# Recognition of an MmcQ/YjbR Protein by a Helical Minibinder

The target is an MmcQ/YjbR family DNA-binding protein from Mucilaginibacter. Its site is mostly helical, with hydrophobic side chains lying beside charged and polar ones.

Target sequence: MISIESVRQFILSLPGTEEYDHFGKPAFRANKRTFATLWVPEQRAMVKLSLIDQSVFSAFDPAVIYPVPNKWGLHGYTLFELNAVRQDMLEDAITTAWQAATEKRVKKKK

Starting binder, 79 residues: GEEAEEIERILLKKMKKNMGPEDFEEFEELFERNAGSSSLRDLFWELSKFVRQRVKDKKVREALLKIAKAFYLAMKRLQ

Computed backbone of the complex, before any changes:
């Protein structure tokens, strides 16, 4: 079981990360891109992953790591159950999202 | 078994084709270290983590992650 505060401190340790309020939820951005949000009542972390990373993380344990069950899940937003997820997996996922947020933009056609 | 060895051989061949020689040498050592001593889920985790951390080209990284997931699912079916 991973506490909300420990996750918050880990996210804020990543270079260039700011916390802000997103409709009452702690949200975190780097390079002006939000990459994580904490769902405090539900005890979940929402992490923005590529579709490939989302599929890899969720394949490990789909009951504990799974896409948000709405259209945002189709864009890589992924929920991590803080009461059950391994800390090393959550930290890897958050770091991966932070790396994507801080990478140079690649312009897409379409 | 024989099926598992074939699936492992396919994994290593695909990884070797798509990694630089130094990265592949380390990947192979990681695989050997974990394949006999770790659960399949832990092996899958370690292989995917290596790819995320070491393969810098996004298209190559995504292709190798798909390969690692296919390996995991194929091996899982043998259990």
């Amino acid at each position: 079981m991973i506490s909300i505060e420990s996750v918050r401190q880990f996210i804020l340790s990543l270079p260039g990360t700011e916390e802000y309020d997103h409709f009452g939820k702690p949200a975190f951005r780097a390079n002006k891109r939000t990459f994580a949000t904490l769902w405090v009542p539900e005890q979940r972390a929402m992490v923005k992953l590529s579709l490939i990373d989302q599929s890899v993380f969720s394949a490990f344990d789909p009951a504990v790591i799974y896409p948000v069950p709405n259209k945002w899940g189709l864009h890589g937003y992924t929920l991590f159950e803080l009461n059950a997820v391994r800390q090393d997996m959550l930290e890897d996922a958050i770091t991966t999202a932070w790396q994507a947020a801080t990478e140079k933009r690649v312009k897409k056609k379409k | 078994g024989e099926e598992a060895e074939e699936i492992e051989r396919i994994l290593l061949k695909k990884m070797k084709k798509n990694m630089g020689p130094e990265d592949f040498e380390e990947f192979e050592e990681l695989f050997e270290r974990n394949a006999g001593s770790s659960s399949l889920r832990d092996l899958f985790w370690e292989l995917s983590k290596f790819v995320r951390q070491r393969v810098k080209d996004k298209k190559v990284r995504e292709a190798l992650l798909k390969i690692a997931k296919a390996f995991y699912l194929a091996m899982k079916r043998l259990q």

All structures and binding effects described here are computed, not measured.

At the start, binder helix 3 sets Phe44 against target Val56 and Ala59, and Trp45 against target Phe57, Phe60, Asp88, Met89 and Asp92. Its Arg41, Asp42 and Arg52 form salt bridges with target Asp61, Arg86 and Asp92, respectively, while helix 4 covers target Ile52. Each round modifies the current lead, the best design so far. Residues belong to the binder unless assigned to the target.

## Helix 4 and the aromatic contacts

Round 1 modifies the binder through Y72F, and its predicted affinity holds about steady. On helix 4, Tyr72 only grazes target Ala59 and Phe60, whereas Phe72 rests against that alanine. Lys69 also settles there, and Trp45 gains a hydrogen bond to target Asp88. These contacts bring no clear advantage, and the starting design stays.

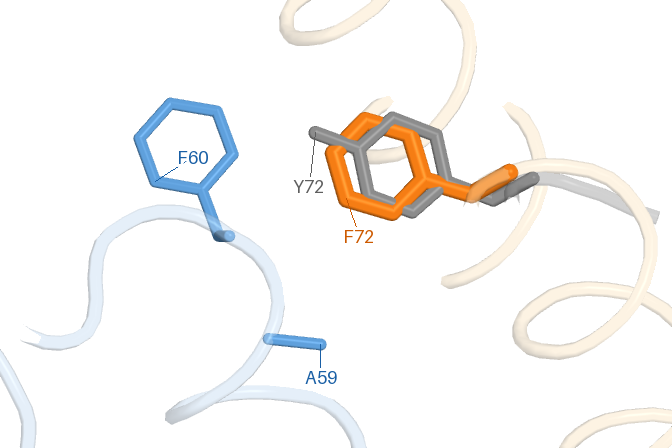
Y72F beside target Ala59 and Phe60, with the old side chain gray, the new one orange and target residues blue. Here and below, any dashes link polar atoms that lie close in one sampled model; the discussion ignores those that don't recur across predictions.

What K69L does in round 2 is boost predicted binding. Lys69 skims target Ser55 and Ala59, while Leu69 packs against the serine. An uncharged, hydrophobic side chain is probably easier to bury here, even though Phe44 loses target Ala59 and Trp45 loses target Asp88. The variant becomes the current lead.

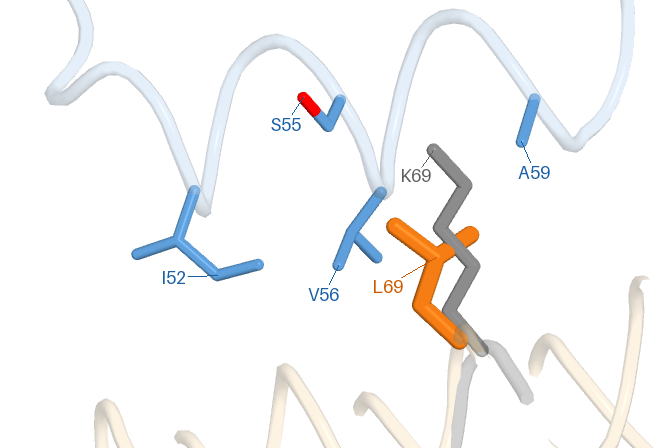
K69L with target Ile52, Ser55, Val56 and Ala59.

When it comes to W45F in round 3, modelled binding stays about where it was. The smaller ring keeps target Phe60, Met89 and Asp92, trading target Phe57 for Asp88. Either aromatic side chain seems adequate for this patch, and the current lead retains Trp45.

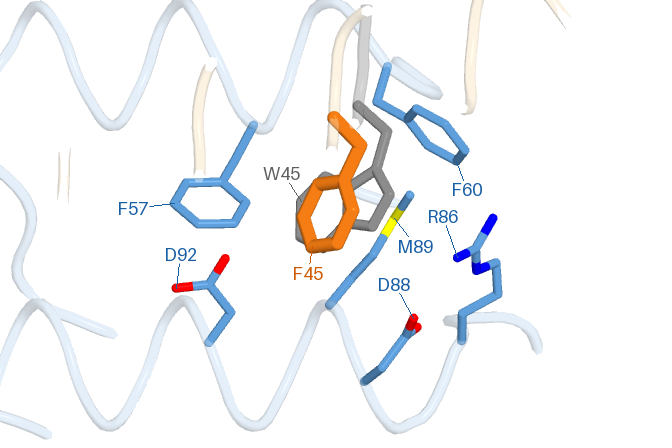
W45F with target Phe57, Phe60, Asp88, Met89 and Asp92.

Round 4 brings Q53R+Y72F, probably a better binder by prediction. Gln53 on helix 3 has no lasting partner, but the longer, positive Arg53 forms a salt bridge with target Asp92. Position 72 touches target Ala59 with either ring, and Trp45 regains target Asp88. Since Y72F alone was neutral earlier, the arginine is the likelier contributor, though it is not tested alone. Both are carried forward.

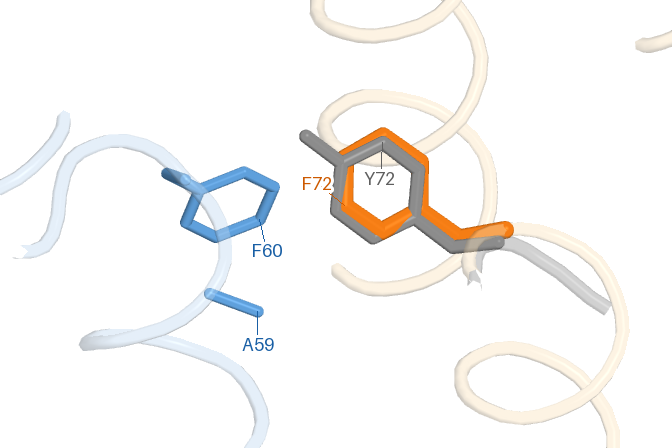
Y72F next to target Ala59 and Phe60.

## The surface around target Val56 and Phe60

M19A+F44I+F71Y, applied in round 5, yields a far looser binder in the model. Phe44 lies against target Val56 and Phe60, whereas Ile44 only brushes the valine. Neither loop position 19 nor helix 4 position 71 steadily touches the target, before or after. The cause could be lost packing or a disturbed binder fold, and the set is discarded.

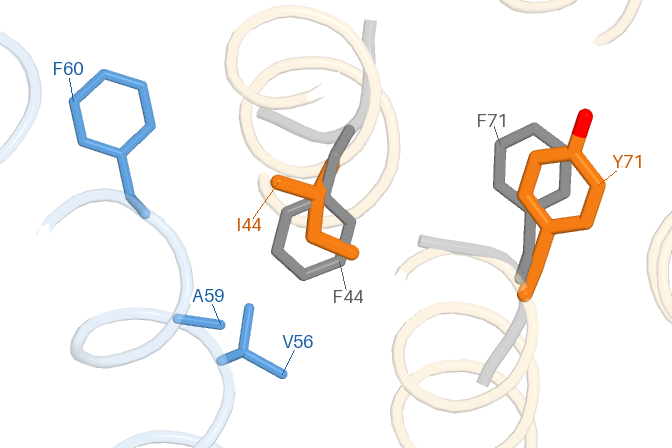
F44I+F71Y with target Val56, Ala59 and Phe60.

If S48E is engineered into the current lead, as in round 6, the target is expected to find it a far looser partner. Ser48 on helix 3 lightly touches target Val56, and the variant cannot be placed reliably on the target. A larger, charged side chain plausibly fits poorly so near a hydrophobic surface. Serine stays.

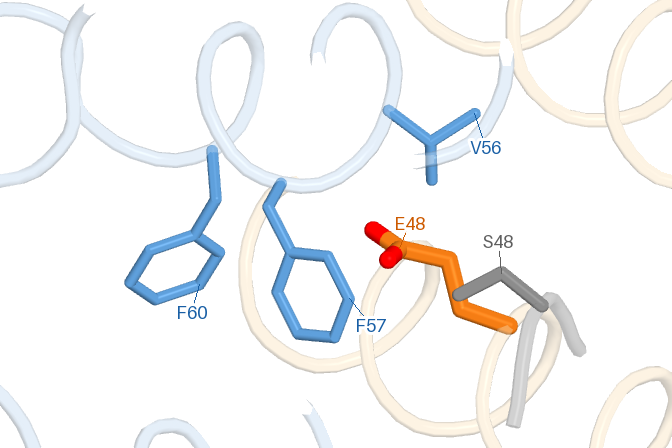
S48E with target Val56, Phe57 and Phe60.

Round 7 alters the binder through E26Q+R41D+W45F, and its predicted affinity rises. Asp41 still lies against target Phe60 but lacks the hydrogen bond Arg41 makes to that residue's backbone. Phe45 keeps the tryptophan's partners except target Phe57, and position 26 on helix 2 has no steady contact. Elsewhere, Lys49, Arg52 and Leu69 gain packing against target Asp92, Thr96 and Val56, respectively. The helices may seat more closely, but no single substitution can be credited. All three are kept.

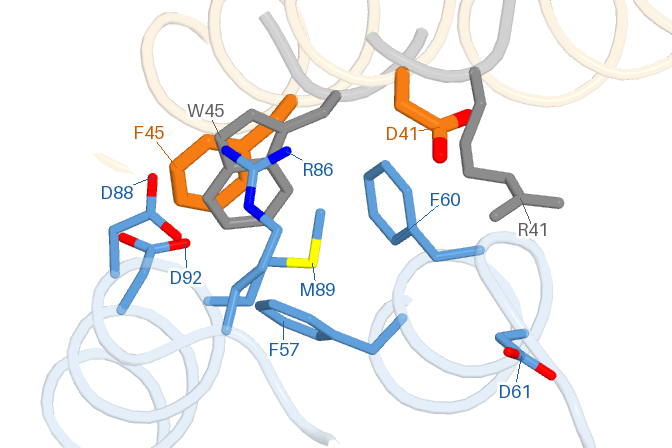
R41D+W45F with target Phe57, Phe60, Asp61, Met89 and Asp92.

What K13E+M19A+F72K does in round 8 is sharply reduce computed binding. Lys72 replaces ring packing against target Ala59 and Phe60 with a hydrogen bond to the alanine's backbone, and Leu69 loses target Ser55 and Val56. Positions 13, on helix 1, and 19 remain without steady target contacts. The missing ring may matter, but M19A also appears in round 5, so the methionine may support the fold. None is adopted.

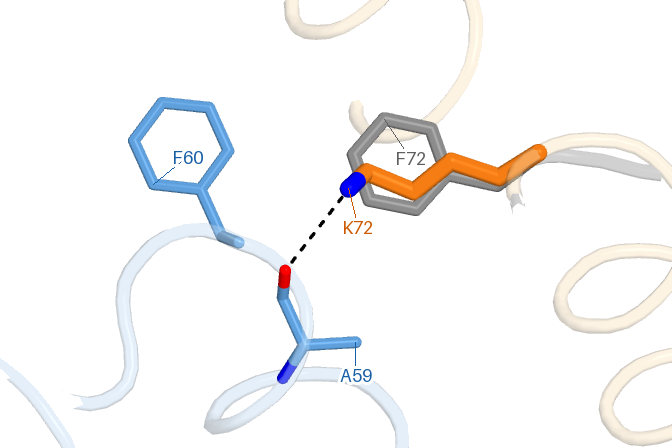
F72K beside target Ala59 and Phe60.

With R33K+F44I+K66Q in round 9, predicted binding gets better. Ile44 gives up target Val56 but keeps target Phe60, Gln66 meets target Ile52 as the lysine does, and position 33 on helix 2 stays out of the interface. Arg52 adds a salt bridge to target Asp53 and Leu69 reaches target Ile52, which may explain the gain. All three enter the current lead, suggesting that F44I alone does not account for round 5.

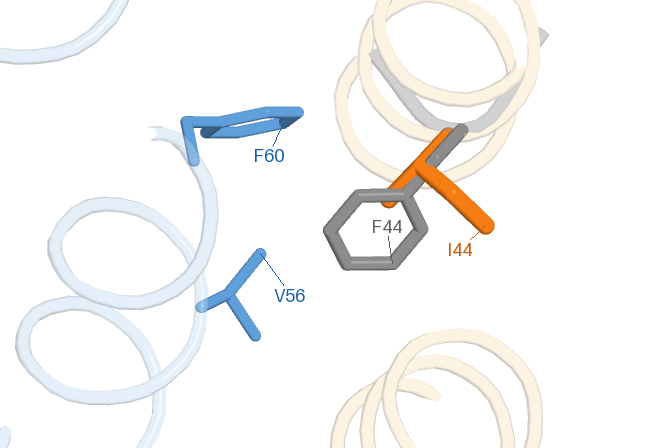
F44I with target Val56 and Phe60.

## Helix 3 against target Arg86 and Asp92

Round 10 introduces D42E, probably a worse binder according to the model. Both aspartate and glutamate form a salt bridge with target Arg86, so the contacts do not explain the loss. Asp42 remains.

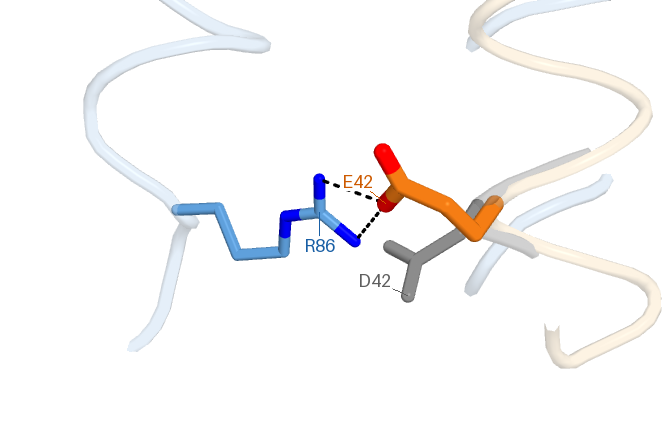
D42E beside target Arg86.

K49T+Q66I, applied in round 11, yields a much looser predicted binder. Thr49 keeps the lysine's packing against target Asp92 and adds a hydrogen bond to it. Ile66 still touches target Ile52, but Leu69 no longer does. That loss, or the removal of a positive charge near the aspartate, may outweigh the new bond. The pair is dropped.

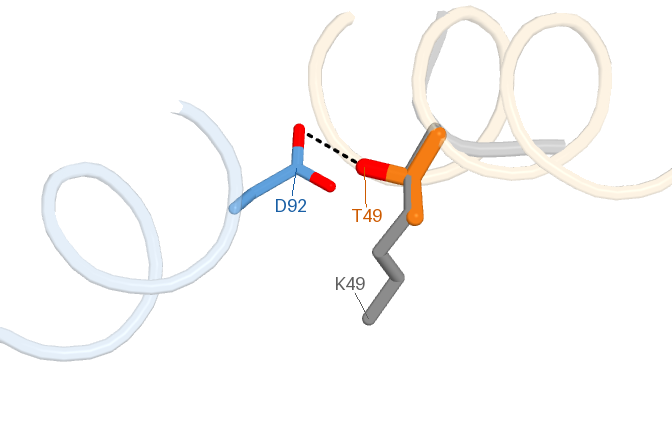
K49T beside target Asp92.

If F45K+R52A+R61D is built in, as in round 12, the target is expected to find the binder a far weaker partner. No dependable complex emerges. In the current lead, Phe45 covers the patch around target Phe60 and Met89, Arg52 bridges target Asp53 and Asp92, and Arg61 on helix 4 pairs with target Glu103. Charging the first position, truncating the second or reversing the charge of the third could each be costly, and none is kept.

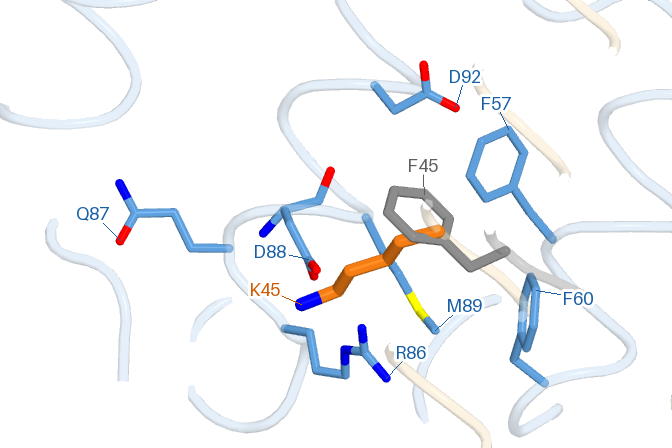
F45K, laid onto the earlier design's pose, with target Phe57, Phe60, Met89 and Asp92.

Round 13 changes the binder through K49R+R53T+Q66W, and its modelled affinity falls. Arg49 and Trp66 preserve packing against target Asp92 and Ile52, respectively. Thr53, however, loses both the salt bridge to target Asp92 and the contact with target Thr95. This is the most visible explanation, though it is not isolated. The current lead stands.

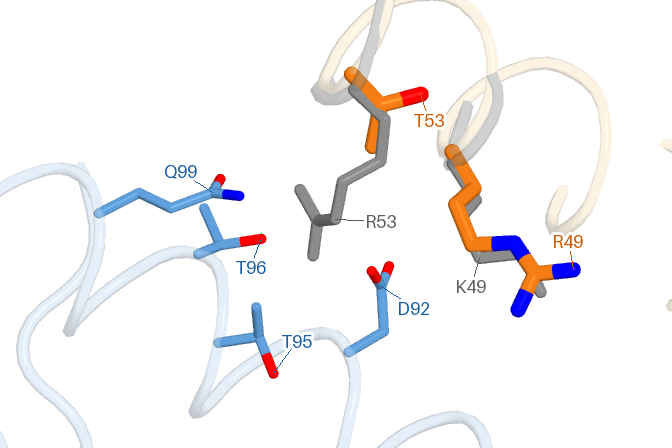
K49R+R53T with target Asp92, Thr95, Thr96 and Gln99.

What I44L+R53H+Q66P does in round 14 is reduce predicted binding. Leu44 keeps target Phe60, while His53 exchanges the arginine's salt bridge and packing for hydrogen bonds to target Asp92 and Gln99. Pro66 still touches target Ile52, but Glu62 and Leu69 lose it, and Arg52 parts from target Asp53. Weaker charge pairing and a proline distorting helix 4 are both plausible causes. The variant is set aside.

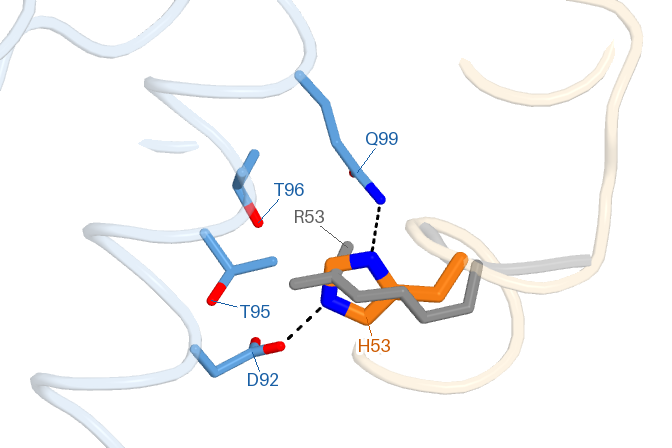
R53H with target Asp92, Thr95, Thr96 and Gln99.

## The hydrophobic faces of helices 3 and 4

When it comes to F45S+R53Y+L69Q in round 15, computed binding gets much worse. The binder's placement becomes uncertain, so only the old contacts offer guidance. The substitutions remove the Phe45 ring, the Arg53 charge and the leucine spanning target Ile52, Ser55 and Val56. Polar replacements probably suit the hydrophobic patches poorly, and none is retained.

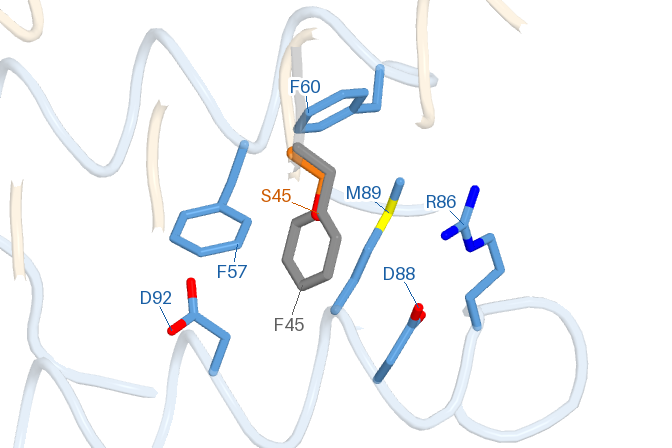
F45S, laid onto the earlier design's pose, with target Phe57, Phe60, Met89 and Asp92.

Round 16 gives F45I+R52F, probably a far worse binder by prediction. Again no reliable bound arrangement is found. Isoleucine may not cover target Phe60 and Met89 as a flat ring does. Phe52 might mimic the arginine's packing against target Phe57 and Thr96, but it cannot form the salt bridges. The effects cannot be separated, and both substitutions are dropped.

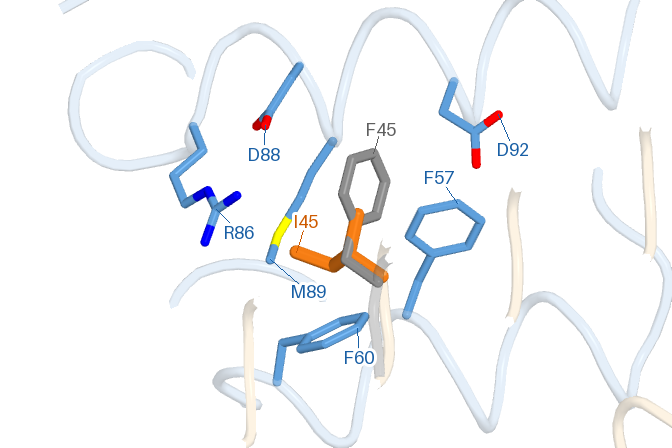
F45I, laid onto the earlier design's pose, with target Phe57, Phe60, Met89 and Asp92.

L69F, applied in round 17, yields a binder predicted to be roughly equivalent to the current lead. Phe69 meets target Ile52, Ser55 and Val56 just as leucine does, suggesting that extra bulk is tolerated without benefit. Leu69 stays.

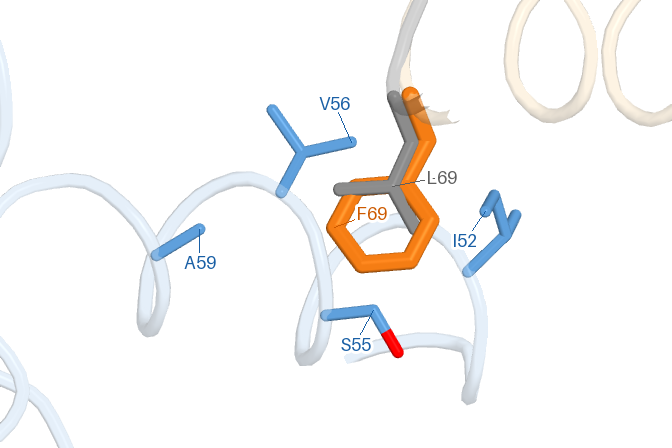
L69F with target Ile52, Ser55, Val56 and Ala59.

## The interface as a whole

The best design is that of round 9, predicted to bind far better than the start. It carries E26Q+R33K+R41D+F44I+W45F+Q53R+K66Q+K69L+Y72F.

Final sequence: GEEAEEIERILLKKMKKNMGPEDFEQFEELFEKNAGSSSLDDLIFELSKFVRRRVKDKKVREALLQIALAFFLAMKRLQ

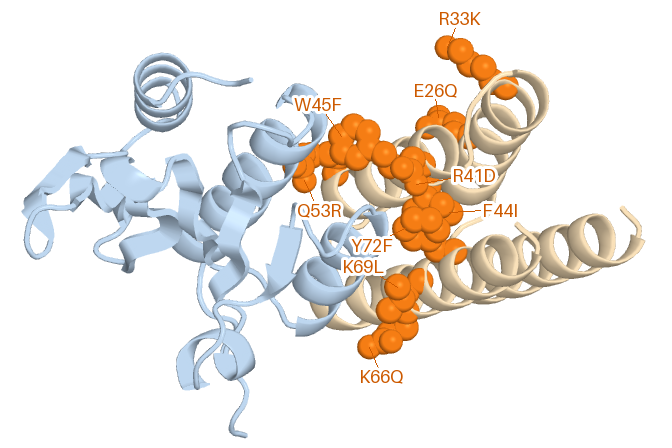
The final complex, with the target pale blue, the binder pale orange and side chains that differ from the start as orange spheres.

The predictions favor hydrophobic packing from both helices. An aromatic ring at 45, either Phe or Trp, covers target Phe60 and Met89, with Ile or Phe beside it at 44. Leu or Phe at 69 spans target Ile52, Ser55 and Val56, a ring at 72 rests on target Ala59, and positions 62, 65 and 66 gather around target Ile52.

Around this packing they favor matched charges: Arg52 and Arg53, with Lys49 nearby, facing target Asp92, Arg61 facing target Glu103, and Asp rather than Glu at 42 facing target Arg86. They strongly disfavor glutamate in place of the small Ser48. On the less direct evidence of combined substitutions, they also discourage nonaromatic residues at 45, removal of the arginines at 52, 53 and 61, lysine at 72, proline within helix 4 and shortening Met19 to alanine.